# Editing a minibinder against an Acinetobacter META domain-containing protein

Target, the META domain-containing protein: MKIKIIILALLCTACHEKLLSVEETQKLLSQYIWSYTPPNNDIPIELTFKDNQLGAYVSCNYMGGTYKVIEQKIMIPIFFGDAQACAPHIMRQEHFIKMFFLQPIPFKITSRSSNNPKLIFQKEKQEYIFVGTKLSHKNKS

Starting binder: PPPSRRDRFFDRRREQMRELKEILREVLASEAARALTDEEIQALRDFIRHDYKPGGFDQQGLKEYIELLREQGADDLAEQLEELERKFFQ

Folding the sequences together gives this model.
């Protein structure tokens, strides 16, 4: 009995990061360009968040659409992209990111006080870590 | 100064989303809506009003609505939706 009580107390003290509100989450997302370079490729996938829009870019077509934060998931009702022909390895990356956002996807943001916070998605038992780089203030002019 | 290429992309996508919602509102107001279940009608309302669409609209989902509109004789709405579907996916 006492051992179980101690284990429960330890789990409670360690188990929760503060959750951001939807508004706080969207503001934080909007402050960075979020980059992930998949294994076996040298071209990063860049994500930007502005005015309820998610944008994805892999050096060729701009892609994305309106996003919502619901229950710690990012949901994009329609993910669109331009259809310019690009190098095959770029088109594979563009296809990857389209499939990535096909369903609402769980996420968290860690290291929120650092200069390079991490936007971490969980998909099919894998974590995908996008590293944030602060956006230029010129984007607000 | 002119908007960046990225800004023009997102402005275009925002407008296309508005156009889609307008077409879907007309579907809901038309006699073609009789072919929709109550669940389907509510799902379209949730999307139009709240941008709520788990699983999203993919190309196949839009094509299914286009086919439904043609089966119901709503050819003008089907053509409008088909033109928009091409802009989104081709």
């Amino acid at each position: 009995m006492k051992i179980k009580i101690i284990i429960l107390a330890l789990l409670c003290t360690a188990c929760h990061e503060k959750l951001l509100s939807v508004e706080e989450t969207q503001k934080l997302l909007s402050q960075y360009i979020w980059s992930y370079t998949p294994p076996n490729n040298d071209i990063p996938i860049e994500l930007t968040f502005k005015d309820n829009q998610l944008g994805a870019y892999v050096s060729c077509n701009y892609m994305g659409g309106t996003y919502k934060v619901i229950e710690q998931k990012i949901m994009i009702p329609i993910f669109f992209g331009d259809a310019q022909a690009c190098a095959p390895h770029i088109m594979r990356q563009e296809h990857f990111i389209k499939m990535f956002f096909l369903q609402p996807i769980p996420f968290k943001i860690t290291s929120r006080s650092s200069n390079n916070p991490k936007l971490i998605f969980q998909k099919e038992k894998q974590e995908y870590i996008f590293v944030g780089t602060k956006l230029s203030h010129k984007n607000k002019s | 100064p002119p908007p960046s290429r990225r800004d023009r992309f997102f402005d275009r996508r925002r407008e296309q989303m508005r156009e889609l919602k307008e077409i879907l509102r007309e579907v809901l107001a038309s006699e073609a809506a009789r072919a929709l279940t109550d669940e389907e009608i509510q799902a379209l309302r949730d999307f139009i009003r709240h941008d709520y669409k788990p699983g999203g609209f993919d190309q196949q989902g839009l094509k299914e609505y286009i086919e439904l509109l043609r089966e119901q004789g709503a050819d003008d709405l089907a053509e409008q939706l088909e033109e928009l579907e091409r802009k989104f996916f081709q």

However plausible, the structures and binding effects below are computed predictions, not measurements.

Round 1. Does R5P+Q90H favour or disfavour binding? Result: It is predicted to do neither, and the start remains the running best. In the binder's first helix, Pro5 still rests against target Tyr62 but lacks the arginine's hydrogen bond to the target's Cys60 backbone. The binder's last residue only grazes the target either way.

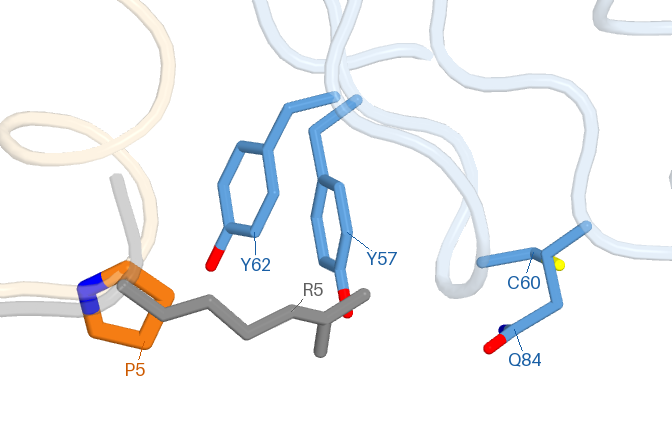
R5P beside target Cys60 and Tyr62, with the old side chain gray, the new one orange and target residues blue. These views use one predicted model apiece and draw its polar contacts as dashes; the text counts only contacts that most of the models share.

Round 2. Does the R13N+F57L variant bind more tightly or more loosely than the running best? Result: More tightly, as modelled, so it carries forward. Binder Asn13 stays against target Phe80, giving up the arginine's salt bridge to Asp82 and hydrogen bond to Gly81. Binder Leu57 keeps a backbone hydrogen bond to target Pro77 but leaves Ile78. Binder Phe9 and Phe10 gain contacts, so the first helix may sit better.

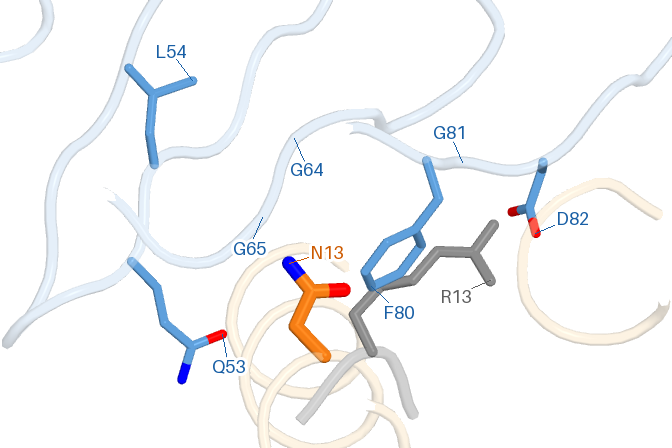
R13N near target Gln53, Phe80, Gly81 and Asp82.

Round 3. Does F89N leave binding intact? Result: Yes, and it improves predicted binding, so it is kept. Near the binder's tail, Phe89 lies against target Ile78, whereas Asn89 finds no lasting partner. Binder Phe47 now reaches Ile78, and binder His50 hydrogen-bonds to the target's Tyr67 backbone. Removing the ring may let these residues settle.

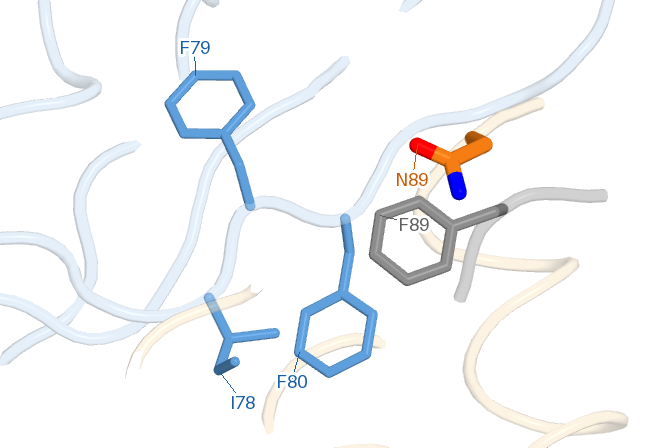
F89N beside target Ile78, Phe79 and Phe80.

Round 4. Is K53L harmful or helpful? Result: Harmful, by prediction, and it is dropped. Binder loop residue Lys53 only skims target Met75, while leucine presses on target Pro77. However, binder Asp51 loses its salt bridge to target Lys68, and His50 its bond to target Tyr67. The added nonpolar contact seems not to repay these losses.

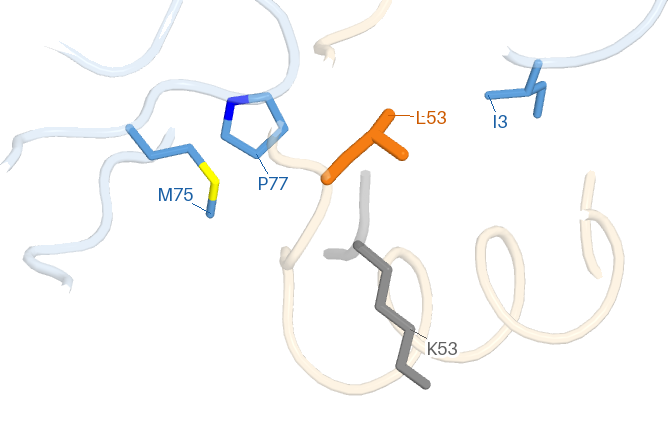
K53L near target Met75 and Pro77.

Round 5. Does M17Q+D51T+D58N favour or disfavour binding? Result: It strongly disfavours predicted binding and is set aside. Beforehand, binder Met17 touches target Phe80, Asp51 pairs with target Lys68, and Asp58 is peripheral. The variant cannot be placed reliably. Losing the salt bridge is a plausible cause, but the edits are not separated.

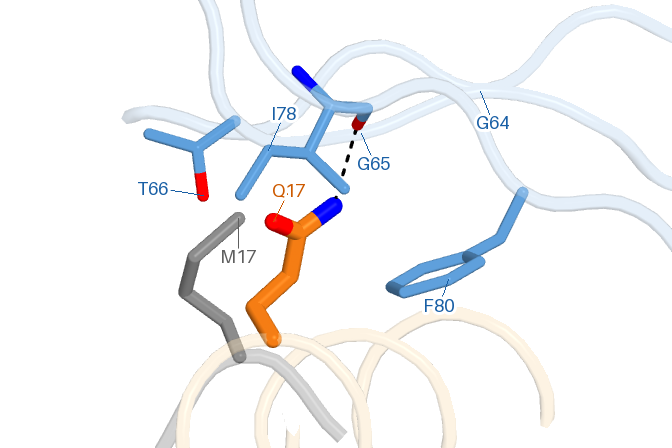
M17Q with target Thr66, Ile78 and Phe80.

Round 6. Does F47M+Y52E bind more tightly or more loosely than the running best? Result: Far more loosely in the prediction, so it is dropped. Binder Phe47 covers target Pro77 and Ile78, which methionine fails to hold. Binder Tyr52 spans target Thr66, Tyr67, Lys68, Met75 and Pro77, whereas glutamate merely brushes Lys68 and Ile70. Broad rings probably suit this partly nonpolar surface.

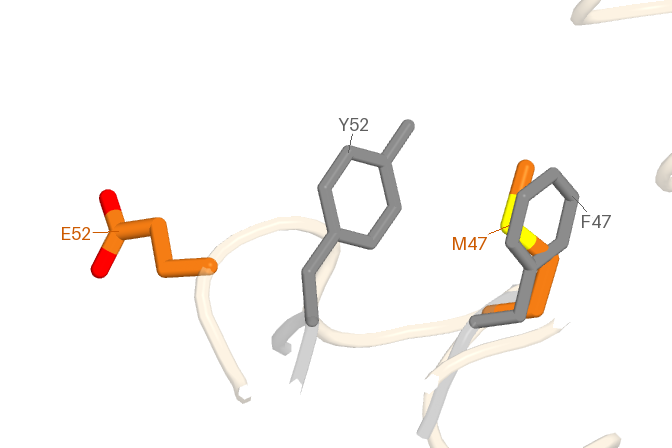
F47M+Y52E, with the old binder laid onto the new pose.

Round 7. Does N13L+R14S+Q16Y leave binding intact? Result: Yes, and computed binding improves, making this the running best. Binder Leu13 keeps the asparagine's packing against target Gln53, Gly65 and Phe80, without its hydrogen bond. Binder Ser14 bonds to target Gln53, replacing the arginine's salt bridge to target Asp51. Binder Tyr16 reaches target Ile78 as well as Phe80, plausibly covering this hydrophobic patch better than glutamine.

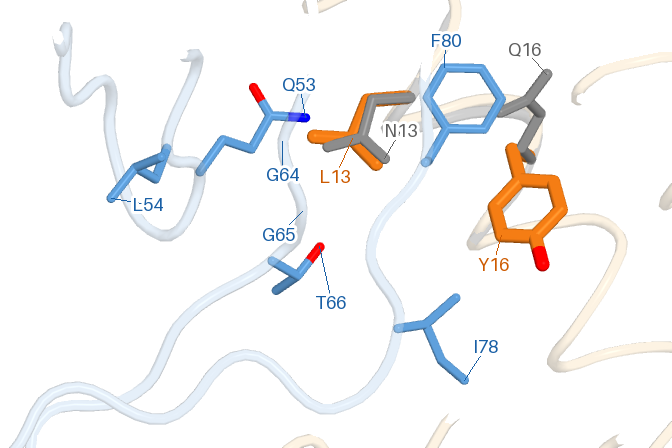
N13L+Q16Y near target Gln53, Gly65, Ile78 and Phe80.

Round 8. Is L13N harmful or helpful? Result: Neither, as modelled, and Leu13 stays. Asparagine hydrogen-bonds to target Gln53 and Thr66 while still touching Gly65 and Phe80. Since this reversal is tolerated, the preceding gain probably comes from R14S, Q16Y or both.

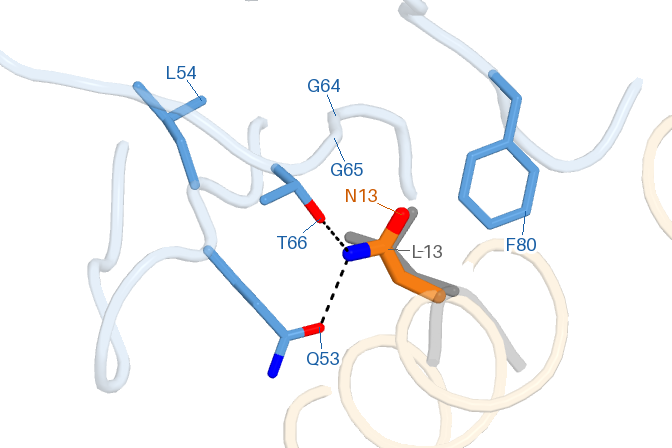
L13N with target Gln53, Gly65, Thr66 and Phe80.

Round 9. Does Y65L favour or disfavour binding? Result: It is expected to do neither, and the binder keeps Tyr65. Neither side chain at this fourth-helix position engages the target steadily, which fits the outcome.

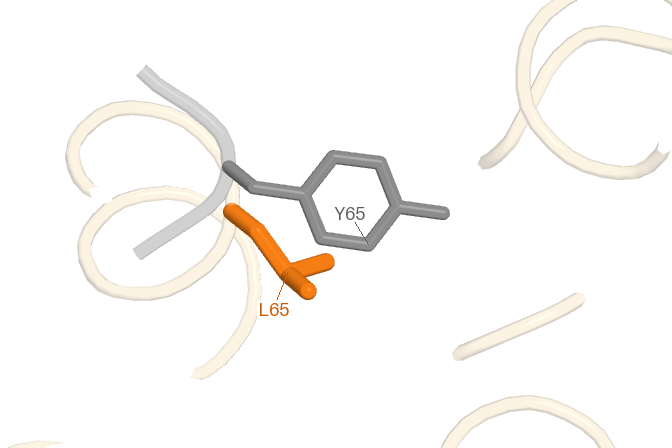
Y65L in the binder.

Round 10. Does R6Y+R12L+K53W bind more tightly or more loosely than the running best? Result: Much more loosely, by prediction, and it is discarded. Binder Tyr6 extends the arginine's footprint on target Thr48 and Tyr62 and bonds to Glu46. Binder Trp53 reaches target Pro77, but Leu12 nearly loses target Phe80. The binder shifts, and its Arg5 and His50 shed contacts, suggesting that the new packing comes at the old fit's expense.

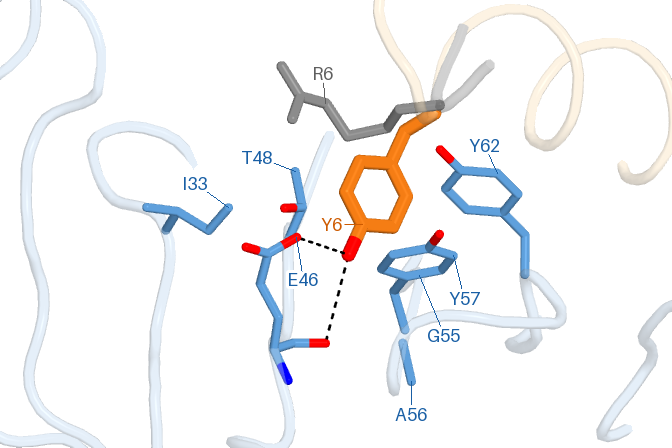
R6Y among target Glu46, Thr48, Tyr57 and Tyr62.

Round 11. Does R12L+P54S+Q59S leave binding intact? Result: No, it severely impairs predicted binding and is dropped. In the running best, Arg12 lies against target Phe80, Pro54 skims target Met75, and Gln59 hydrogen-bonds to the target backbone at Pro77 and Phe79. No dependable bound structure emerges, so R12L and Q59S are only suspects.

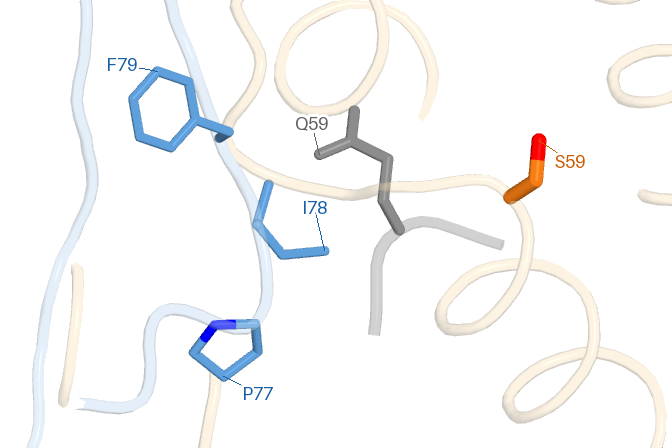
Q59S, laid onto the earlier pose, beside target Pro77, Ile78 and Phe79.

Round 12. Is F47N+H50L harmful or helpful? Result: Very harmful, as computed, and it is not kept. Binder Asn47 loses the ring's hold on target Pro77 and Ile78. Binder Leu50 retains target Thr66 and a backbone bond to Lys68, but its side chain cannot make histidine's hydrogen bond to target Tyr67. Either loss could contribute.

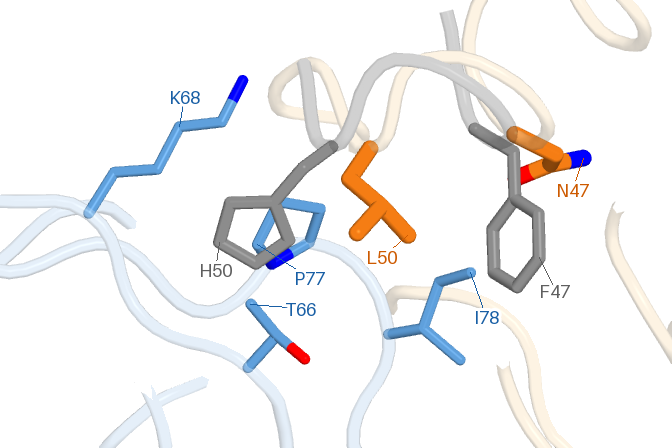
F47N+H50L near target Thr66, Lys68, Pro77 and Ile78, with the old binder laid onto the new pose.

Round 13. Does Q42E+F47Y+H50G favour or disfavour binding? Result: It disfavours modelled binding, and the running best stands. Binder position 42 has no stable target contact, and Tyr47 preserves the packing on target Pro77 and Ile78. H50G is the likeliest cause, since glycine gives up histidine's interactions with target Asn52, Thr66 and Tyr67 and scarcely reaches Lys68.

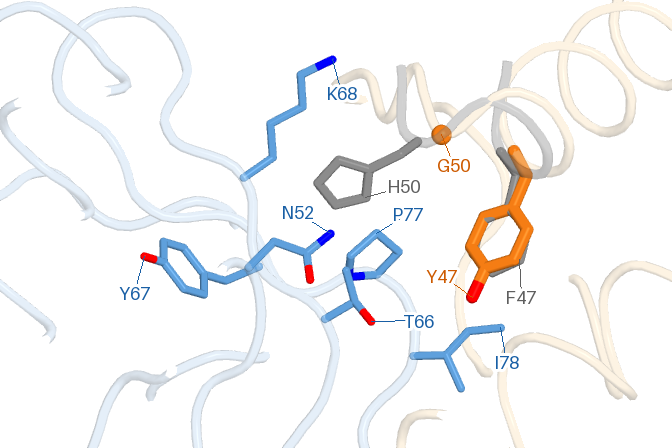
F47Y+H50G with target Asn52, Thr66, Tyr67, Lys68, Pro77 and Ile78.

Round 14. Does M17N bind more tightly or more loosely than the running best? Result: More loosely, by prediction, so Met17 stays. Asparagine turns a glancing contact with target Thr66 into a hydrogen bond. Yet binder Phe9 and Arg12 leave target Phe80, and Phe10 loses its backbone bond to target Gln53. The helix may be seated less well.

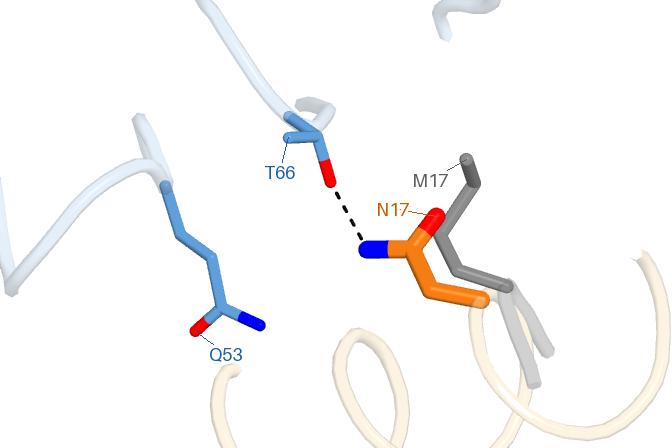
M17N beside target Gln53 and Thr66.

Round 15. Does F9L+P54Q leave binding intact? Result: No, predicted binding falls sharply, and the edits are dropped. Binder Phe9 spreads over target Tyr62, Met63, Gly64 and Phe80, while Pro54 is marginal. Leucine may be too small to replace the ring, though the variant's placement is too uncertain to tell.

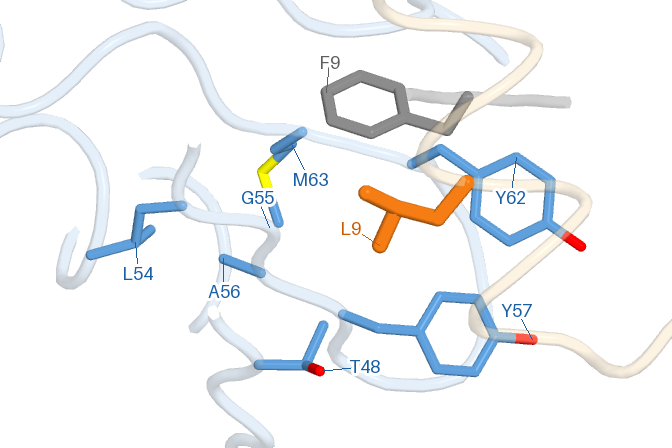
F9L near target Tyr57, Tyr62 and Met63.

Round 16. Is F9D+F10Y+L13F harmful or helpful? Result: Very harmful in the prediction, and it is discarded. F9D puts a charge where a ring packs. F10Y adds a hydroxyl to a ring lying across target Thr48, Lys50 and Gln53 to Gly55, and L13F adds bulk near target Gly65. Without a trustworthy bound structure, their shares remain unclear.

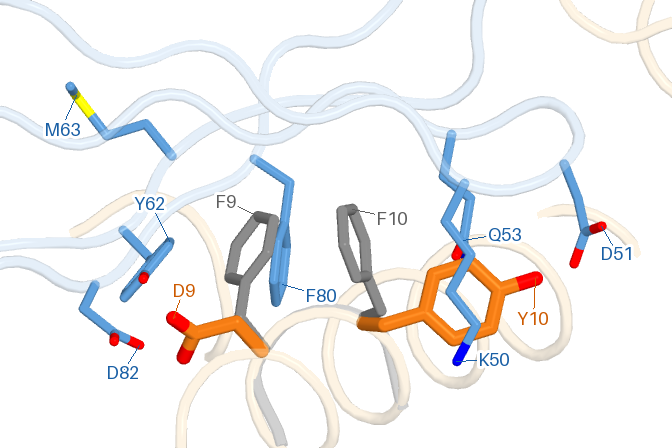
F9D+F10Y, laid onto the earlier pose, near target Lys50, Gln53, Tyr62 and Phe80.

Round 17. Does R12F favour or disfavour binding? Result: It strongly disfavours computed binding, so Arg12 stays. Both side chains lie against target Phe80. Binder Tyr16 loses target Ile78, and His50 loses target Asn52 and Thr66, but other contacts form. These changes do not readily explain so large a drop.

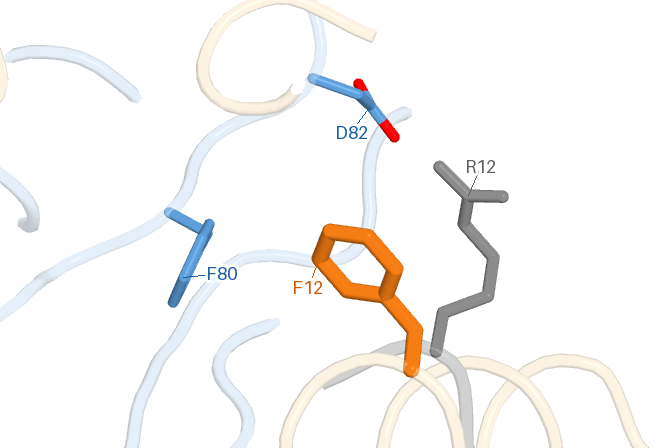
R12F beside target Phe80 and Asp82.

Round 18. Does P54I+D58I+Q59Y bind more tightly or more loosely than the running best? Result: Far more loosely, as modelled, and it is set aside. The isoleucines, at formerly marginal positions, reach target Ile70, Pro77, Leu102 and Pro104. Binder Tyr59 bonds through its backbone to target Pro77 and Phe79. Meanwhile binder Phe9 and Arg12 leave target Phe80, and Tyr16 leaves target Ile78, which may outweigh the gains.

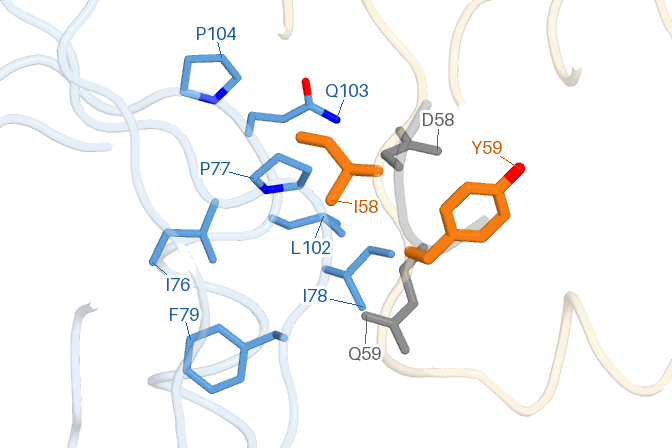
D58I+Q59Y with target Pro77, Ile78, Phe79 and Leu102.

Round 19. Does L57F leave binding intact? Result: Yes, predicted binding is essentially untouched, and Leu57 stays. Either side chain only skirts the target around Pro77. This hints that R13N drives the gain in round 2, although the binder has changed since.

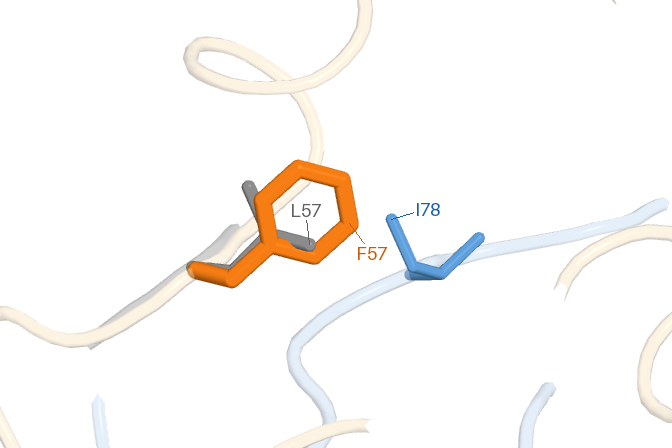
L57F beside target Ile78.

The overall best is the round 7 design, predicted to bind far better than the start. It carries R13L+R14S+Q16Y+F57L+F89N.

Final binder: PPPSRRDRFFDRLSEYMRELKEILREVLASEAARALTDEEIQALRDFIRHDYKPGGLDQQGLKEYIELLREQGADDLAEQLEELERKFNQ

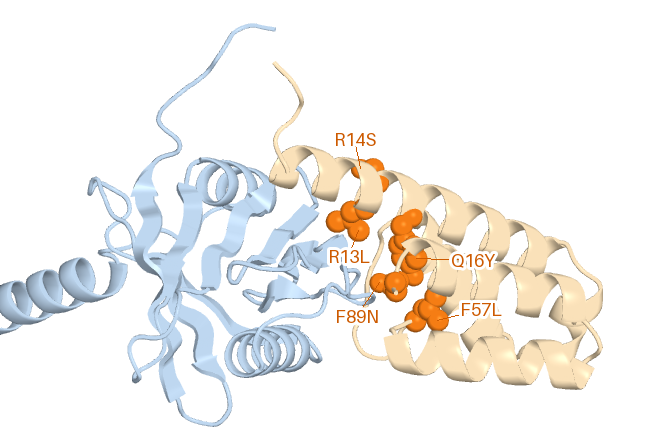
The final complex, with the target pale blue, the binder pale orange and side chains that differ from the start as orange spheres.

The predictions favour a binder whose first helix lays aromatic Phe9 and Phe10 across the target's strands, flanked by Arg5 and Arg6 on target Tyr62. Binder Arg12, Leu13 and Tyr16 gather around target Phe80, and Ser14 bonds to target Gln53. Position 13 accepts leucine or asparagine, while 12 prefers arginine to phenylalanine and 17 prefers methionine to asparagine.

Further along the binder, they favour a ring at 47 over target Pro77 and Ile78, and His50, Asp51 and Tyr52 to supply hydrogen bonds, negative charge and aromatic packing around target Lys68. Polar Gln59 and Asn89 bond to the target's backbone. Most of these preferences are inferred from combined edits.

The predictions argue against removing those rings or polar anchors, and against adding hydrophobic bulk at binder positions 53, 54 and 58. Several variants gain contacts locally yet fare worse while losing others elsewhere, so each edit is best judged across the whole interface.